# Nanobody edits against a CHC2 zinc finger domain-containing protein

The surface covered by this nanobody lay on a CHC2 zinc finger domain-containing protein from Eubacterium callanderi. It consisted mainly of one face of an N-terminal helix, where charged side chains surrounded a small nonpolar patch, and a neighbouring loop that displayed an aspartate and a phenylalanine. All structures and outcomes described here were computed, and none was checked in the laboratory.

Target sequence: MTTKEKADLIKASLTMRELLGMYGLARNSRHNRIPCPIHDGKDRNFSFTDFGFKCFVCGAEGGLVHFVELYRGLSFEAALEEINGRFRLWEDYPELESVESSRNQHKKDS

Starting nanobody: EVQLQASGGGLVQAGGSLRLSCAASGSFFGDYILAWYRQSPGKERELVAKSVGPFTYDADSVKGRFTISNDAAKNTVDLQMNSLKPEDTAVYYCNAQPVGIYGSSYNGNQVWGQGTQVTVSS

In silico complex, binder last:
């Protein structure tokens, strides 16, 4: 599957609440508002819909995959794989490890 | 910009089937999440089904009974509802939300259709 197909499958399969739930977030949130996990805020300034989020304090916003990028500090591709590790939406293939090795080389060089 | 019009609601007996249709006035294929929501009196709208590219989802409350599909030739998104129950009685709304490679916007770029009433008698 392409990167776009994986992202589309995630968006089709999950809501923002379900995604937040993989990190123990938003279980009892009223009006879809929680303390922002991105900037670690105390007030309920992180708002979410079924498909996306915005924090009205730090300005972080995006969709399901981008939340994982920001919250975990992952690349887009690594965020896809973390979501799949929890929800098992597609099968992993050995070629993904090769991409991961190349990415690690870039980190070592910086 | 997309404008949406939902139709196909009505009265049906429990166990029956109904097909809702949502016509778009502009192109909505490509980078949109297409969705059906429903709202019963005194309750918040709930997501029932969605479609992103070739992939679809149905909520647990309707799992295996409702199927979302789209028809590029007619520029519609449809909801096939089977094995209907009295608790499926609601106003049904179609929705489109723009989606980029990094995900959809959270805000008011969504487009909502007018609702269509579905009533399931026991």
């Amino acid at each position: 599957m392409t990167t776009k197909e994986k992202a589309d499958l995630i968006k089709a399969s999950l809501t923002m609440r379900e995604l937040l739930g993989m990190y123990g977030l938003a279980r009892n949130s009223r009006h879809n508002r929680i303390p922002c996990p991105i900037h670690d805020g105390k007030d309920r300034n992180f708002s979410f819909t079924d498909f996306g989020f915005k924090c009205f304090v730090c300005g972080a916003e995006g969709g399901l995959v981008h939340f994982v990028e920001l919250y975990r500090g992952l690349s887009f591709e690594a965020a896809l794989e973390e979501i799949n590790g929890r929800f098992r939406l597609w099968e992993d293939y050995p070629e993904l490890e090769s991409v991961e090795s190349s990415r690690n080389q870039h980190k070592k060089d910086s | 910009e997309v404008q949406l019009q939902a139709s196909g609601g009505g009265l049906v007996q429990a166990g029956g089937s109904l097909r809702l249709s949502c016509a778009a006035s502009g192109s909505f294929f490509g980078d949109y999440i297409l969705a059906w929501y429903r709202q019963s009196p005194g309750k918040e709208r709930e997501l029932v089904a969605k479609s992103v590219g070739p992939f679809t989802y149905d909520a647990d409350s309707v799992k295996g009974r409702f199927t979302i599909s789209n028809d590029a030739a007619k520029n519609t998104v449809d909801l096939q509802m089977n094995s209907l129950k009295p608790e499926d009685t609601a106003v049904y709304y179609c929705n489109a939300q723009p989606v980029g490679i990094y995900g959809s916007s959270y805000n008011g770029n969504q487009v909502w259709g007018q609702g269509t009433q579905v009533t399931v008698s026991s």

Along the target helix, binder D31 formed a salt bridge with K4, while V52, F55 and Y57 of CDR2 covered the stretch from target E5 to S13. Binder K50 hydrogen-bonded to the backbone at the helix's end. In the target loop, F51 was surrounded by binder residues including I33, K50 and Q97, and D50 made a hydrogen bond with framework Y37. Each mutant was compared with the template, the best design up to that point.

## V52T

Binder V52 sat against target D8, K11 and A12, and this edit replaced one of its methyl groups with a hydroxyl. Computed binding went down, and the starting design remained the template.

The mutant could not be placed reliably on the target, so its contacts were unknown. Threonine is almost the same size as valine, which suggested that a polar group was costly in this closely packed spot.

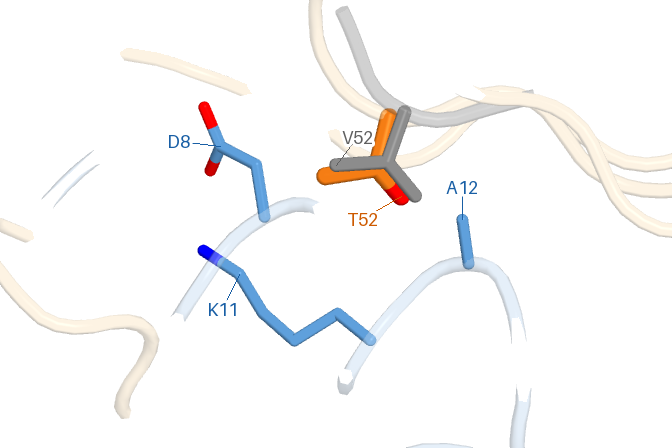
V52T beside target D8, K11 and A12, with the old side chain in gray, the new one in orange and target residues in blue. Throughout, dashed lines are the polar contacts of just the one model drawn; the discussion ignores those that don't recur across predictions.

## Y57K

Y57 in CDR2, which rested on target S13, became lysine. The edit was predicted to strengthen binding and was carried forward.

K57 still lay against S13, and framework L47 took the place of Y37 against target F51. These contacts did not clearly explain the gain, although a positive charge may have suited the neighbourhood of target E18.

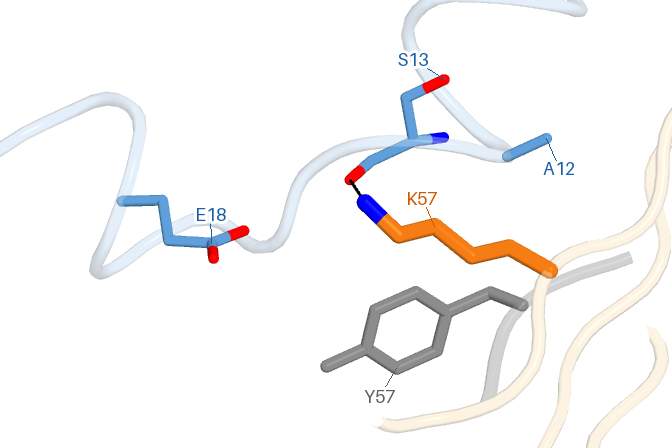
Y57K with target A12, S13 and E18.

## V99N

In CDR3, V99 leaned on target K11 and was exchanged for asparagine. Computed binding rose sharply, and the mutant became the template.

N99 hydrogen-bonded to both D8 and K11 of the target. An amide can donate and accept hydrogen bonds, so it probably satisfied this charged pair in a way valine could not. The gain came even though binder A35 and L47 lost contact with target F51.

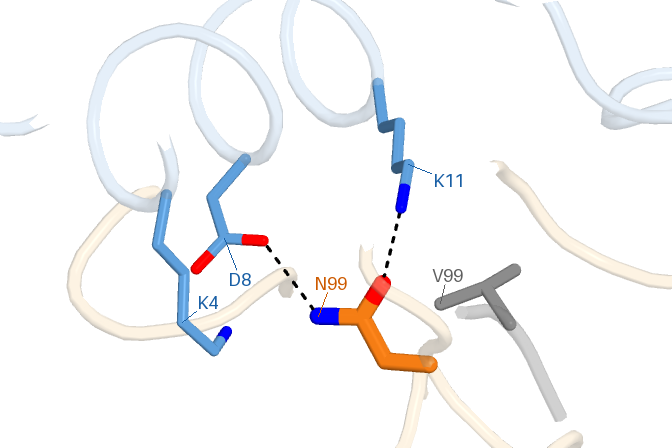
V99N with target K4, D8 and K11.

## G53N/Y102R/N107F

G53 in CDR2 grazed target D8, while in CDR3, Y102 lay on target F76 and N107 just reached T49. Replacing all three left predicted binding about where it was, and the template was kept.

N53 remained marginal. R102 kept the F76 contact and added a salt bridge to target E69, and F107 spread over target S47, T49, K54 and F56. Among other shifts, binder Y106 lost its hydrogen bond to S47, and K50 lost one to the A12 backbone. Gains and losses may have cancelled, so the added contacts brought no net benefit.

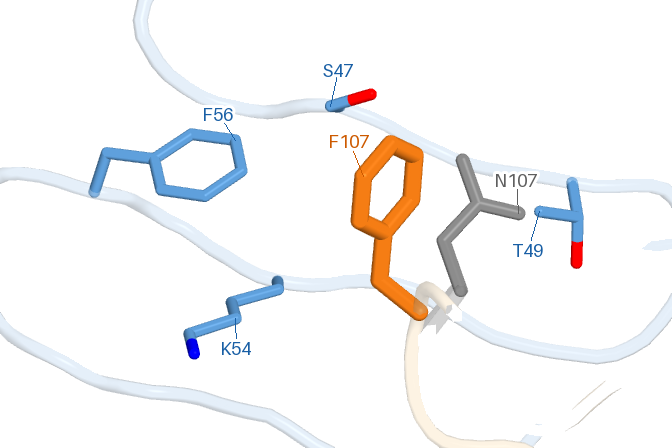
N107F with target S47, T49, K54 and F56.

## P54R/D58E/N107M

None of these binder residues had much hold on the target: P54 in CDR2 brushed D8, D58 had no lasting partner, and N107 skimmed T49. Together the edits were predicted to be helpful, and all three entered the template.

R54 formed a salt bridge with target E5, whereas E58 and M107 made no stable contact. The new charge pair was the most visible explanation, but the edits were not made separately, and the removal of proline or an indirect effect could also have contributed.

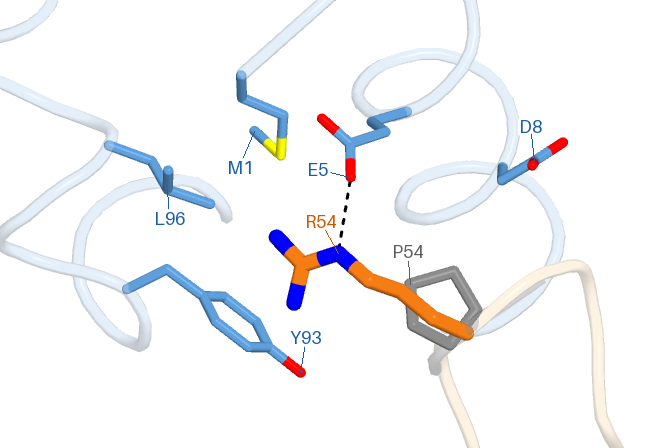
P54R with target M1, E5, D8, Y93 and L96.

## V52I/R54Q/S104T

This mutant enlarged V52 over target D8, K11 and A12, neutralized R54 opposite E5, and added a methyl group to CDR3 S104, which lightly touched E61. It was predicted to weaken binding and was dropped.

I52 met the same residues as valine, Q54 hydrogen-bonded to E5, and T104 stayed peripheral. Crowding at position 52 or the loss of the salt bridge might have been responsible, but the effects could not be separated.

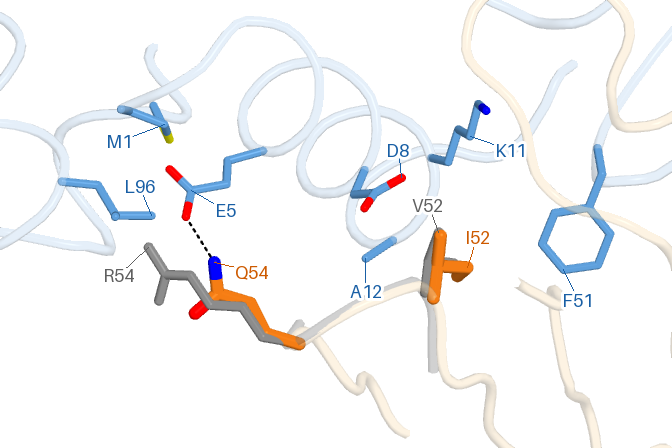
V52I and R54Q with target residues including E5, D8, K11 and A12.

## Y102G

In the template, Y102 made only glancing contact with target E61 and G62. Removing its side chain was predicted to be harmless, though no improvement, and tyrosine stayed.

G102 lay at the fringe of target V65 and F76. The ring apparently contributed little at this part of CDR3.

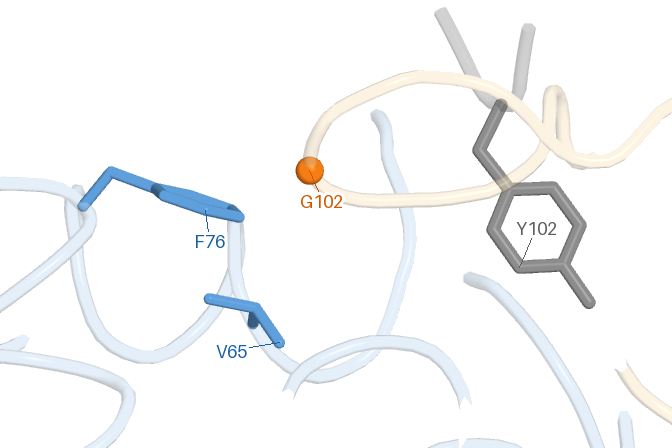
Y102G near target V65 and F76, with the old binder laid onto the new pose.

## Q97L

Q97 in CDR3, one of the residues around target F51, was changed to leucine. Computed binding held steady, and the edit was not adopted.

L97 also pressed against F51, suggesting that this contact depended on side-chain packing and did not need the amide.

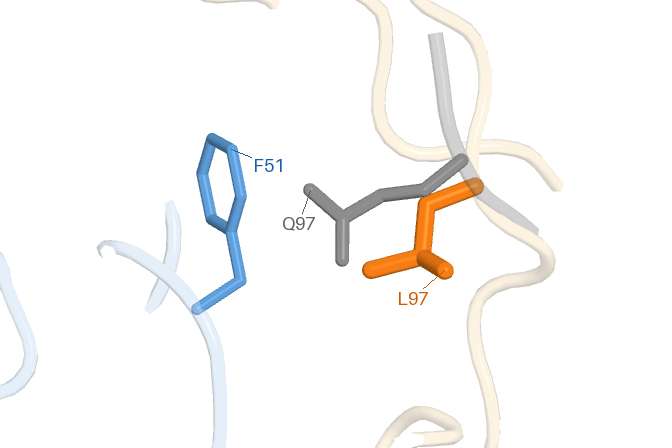
Q97L beside target F51.

## S104Y

The small S104, at the edge of target E61, gave way to tyrosine. Predicted binding hardly moved, so the template stood.

Y104 settled against target G62. There seemed to be room for a ring here, but little to gain from it.

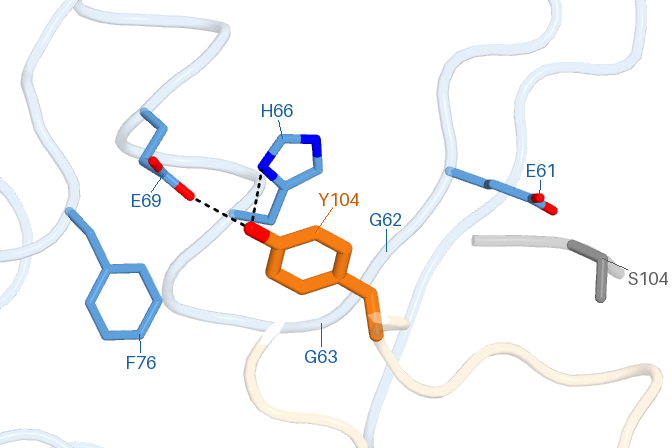
S104Y with target residues including E61, G62 and G63, with the old binder laid onto the new pose.

## F55L

F55 in CDR2 covered target E5, D8, L9 and Y93. Substituting leucine was predicted to be harmful, and phenylalanine was retained.

L55 kept D8, L9 and Y93 and reached A12 and P94, but no longer touched E5. A branched side chain probably fitted the helix face less well than a flat ring, despite being hydrophobic too.

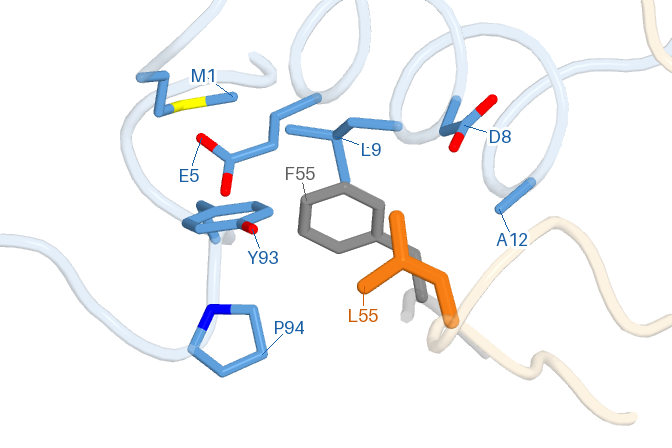
F55L with target residues including E5, D8, L9, A12, Y93 and P94.

## V52P/F55P/S104M

Prolines replaced V52 and F55, which together covered the target helix from E5 to A12, and methionine replaced S104 near E61. Computed binding fell steeply, and the mutant was discarded.

No dependable bound arrangement emerged. Two prolines could have distorted CDR2 as well as removing its packing surface, although no single edit could be blamed.

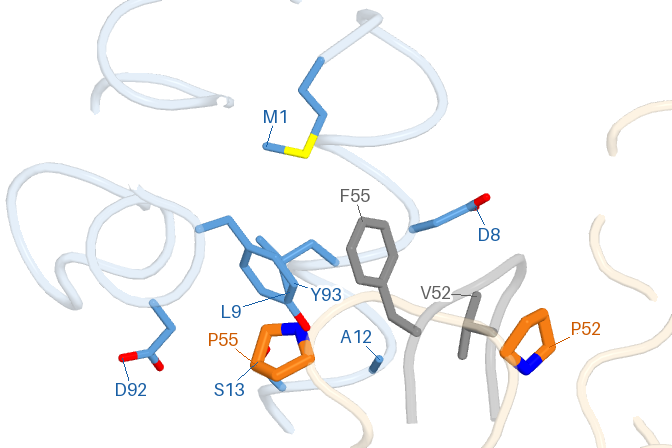
F55P and V52P laid onto the earlier design's pose, with target residues including D8, L9, A12 and Y93.

## F55R

Here the F55 ring, lying on target E5, D8, L9 and Y93, was exchanged for a positively charged side chain. The change was predicted to weaken binding and was not kept.

R55 lay against L9 and A12 without pairing with either acid, and binder R54 lost its salt bridge to E5. Despite the nearby carboxylates, this spot appeared to behave as a nonpolar patch.

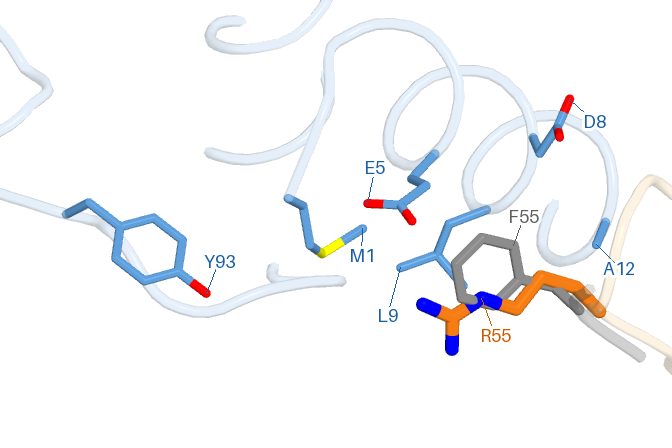
F55R with target M1, E5, D8, L9, A12 and Y93.

## A35L/Y102F/S105D

A35 in CDR1 touched target F51, while Y102 and S105 in CDR3 only skirted the area around E61. With all three changed, computed binding declined, leaving the template as it was.

L35 still met F51, F102 rested on target F76, and D105 grazed F51. Binder Y37 stopped packing against target D50, perhaps because the larger residue at position 35 crowded it. The added negative charge could also have played a part.

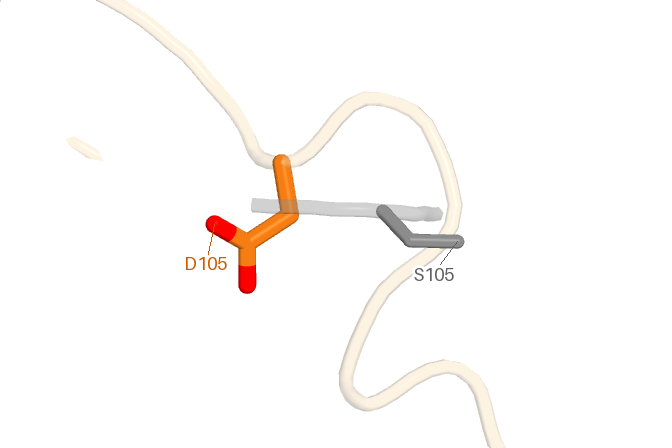
S105D, with the old binder laid onto the new pose and no target residue close enough to be drawn.

## F55W

A larger aromatic group took the place of F55 over target E5, D8, L9 and Y93. Predicted binding was weaker, and the edit was set aside.

W55 contacted target M1, D8, L9 and Y93 and hydrogen-bonded to the E5 backbone. Those contacts did not account for the decline, though the bulkier indole may have fitted less comfortably.

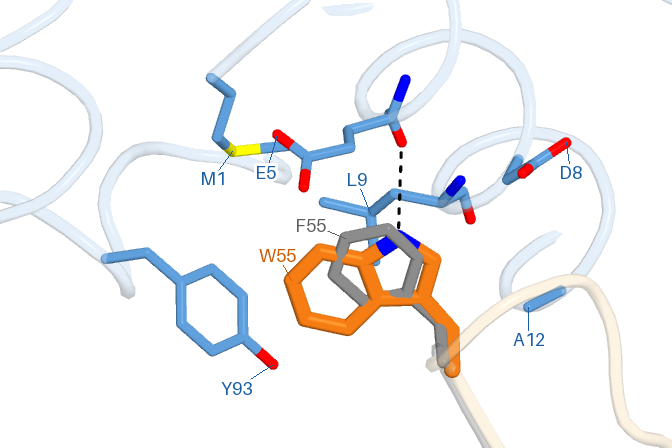
F55W with target M1, E5, D8, L9, A12 and Y93.

## F55H

Histidine put a smaller, more polar ring where F55 met target E5, D8, L9 and Y93. Computed binding went down, and F55 again stayed.

H55 held only D8 and L9. Taken with the other substitutions here, this suggested that the patch favored a flat, nonpolar ring of phenylalanine's size.

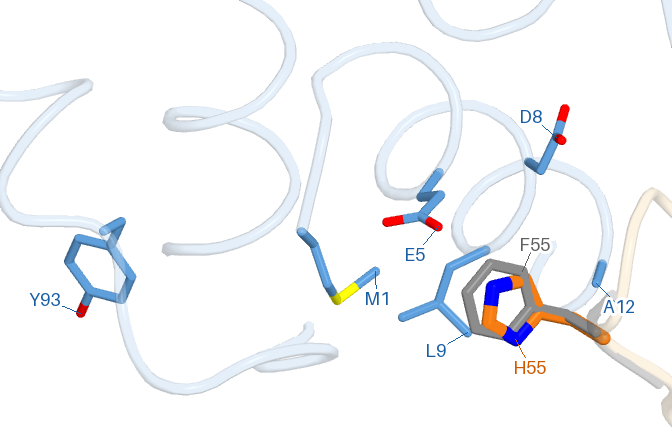
F55H with target M1, E5, D8, L9, A12 and Y93.

## R54M

R54, the salt-bridge partner of target E5, became an uncharged methionine. The edit was predicted to be neutral, and the template kept arginine.

M54 lay against target E5 and L96, and binder F55 also reached L96. Nonpolar packing may have made up for the lost charge pair. Either way, the salt bridge did not appear essential.

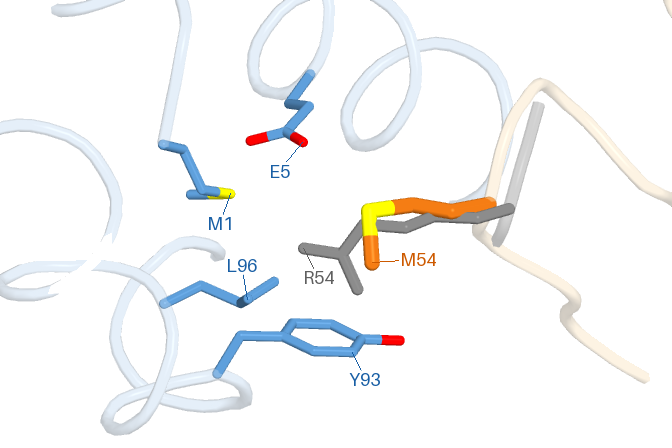
R54M with target M1, E5, Y93 and L96.

## Q97V

Q97, against target F51, was shortened to valine. There was no appreciable change in computed binding, and glutamine remained.

V97 preserved the F51 contact, as leucine had. The position seemed to accept several shapes that could reach the ring.

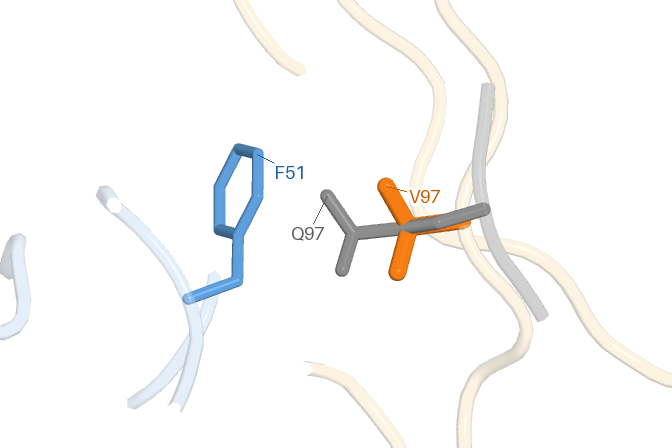
Q97V beside target F51.

## I33L/K50E/Q97G

Binder I33, K50 and Q97 all touched target F51, and K50 also hydrogen-bonded to the backbone of K11, A12 and L14. This combination was predicted to be very harmful and was rejected.

The binder shifted on the target. L33 and G97 had no lasting contacts, E50 touched F51 without the backbone hydrogen bonds, and binder F55 lost target Y93. Lysine can donate hydrogen bonds to the carbonyls exposed at a helix's C-terminal end, whereas glutamate would tend to be repelled. The charge reversal was therefore a plausible cause, but so was the thinner packing around F51.

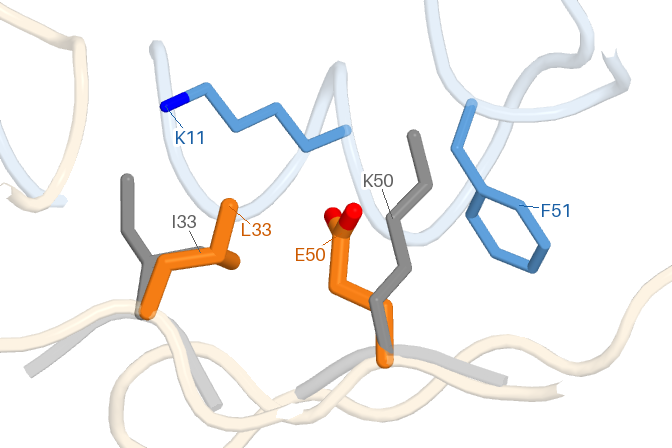
K50E and I33L with target K11 and F51, with the old binder laid onto the new pose.

## A35L

The exchange of A35, next to target F51, for leucine was now made alone. It lowered computed binding, and alanine was retained.

L35 made no stable target contact, and binder Y37 again lost its packing against target D50. Both mutants containing A35L shared that loss, which suggested that extra bulk here disturbed the seating of the target loop.

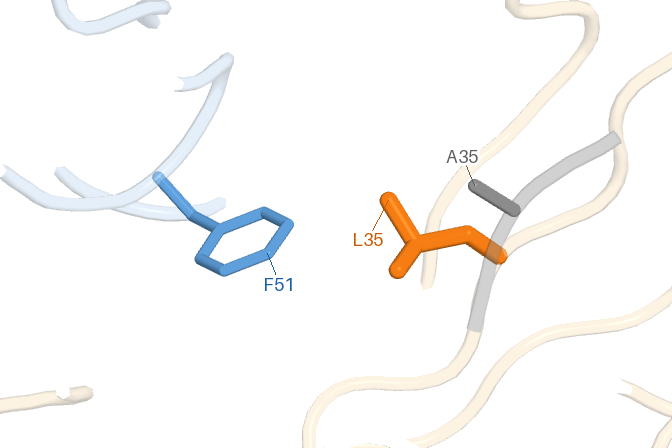
A35L beside target F51.

## Y57K/V99N/P54R/D58E/N107M

The last template, carrying these five edits, was the best design overall. Its predicted binding was far stronger than that of the starting nanobody, and its interface was modelled with confidence.

Final sequence: EVQLQASGGGLVQAGGSLRLSCAASGSFFGDYILAWYRQSPGKERELVAKSVGRFTKEADSVKGRFTISNDAAKNTVDLQMNSLKPEDTAVYYCNAQPNGIYGSSYMGNQVWGQGTQVTVSS

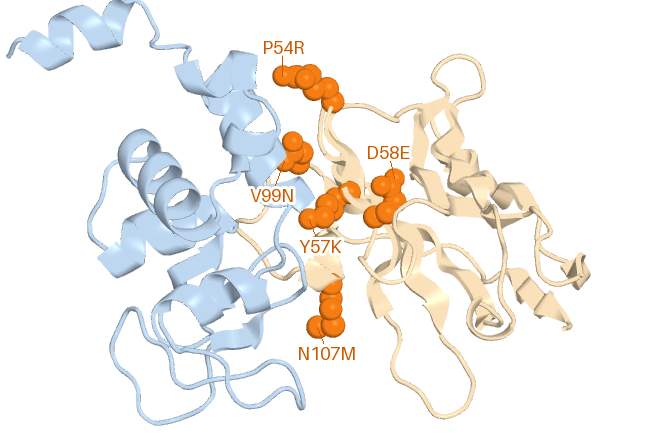
The whole final complex, with the target in pale blue, the binder in pale orange and side chains that differ from the start as orange spheres.

## What the predictions favored

On the target helix, the predictions favored an amide at binder position 99 to hydrogen-bond with D8 and K11, the source of the largest gain. They also favored closely fitted nonpolar residues in CDR2, with valine at 52 and phenylalanine at 55. Lysine was preferred to tyrosine at 57, and either arginine or methionine served at 54. Binder D31 kept its salt bridge with target K4 but lay close to the like-charged D8, and was never varied.

Around target D50 and F51, the favored arrangement kept a small A35 beside Y37, with I33 and a glutamine, leucine or valine at 97 against the ring. K50 linked this region to the backbone at the helix's end, although its importance, like that of I33, was inferred from a combined mutant. Added contacts from CDR3 positions 102, 104 and 107 brought no evident benefit.

The predictions argued against a hydroxyl at 52, a smaller, larger or charged replacement for F55, and extra bulk at 35. The heaviest predicted losses came from mutants that put prolines at both 52 and 55, or that reversed the charge at 50 while removing packing around target F51.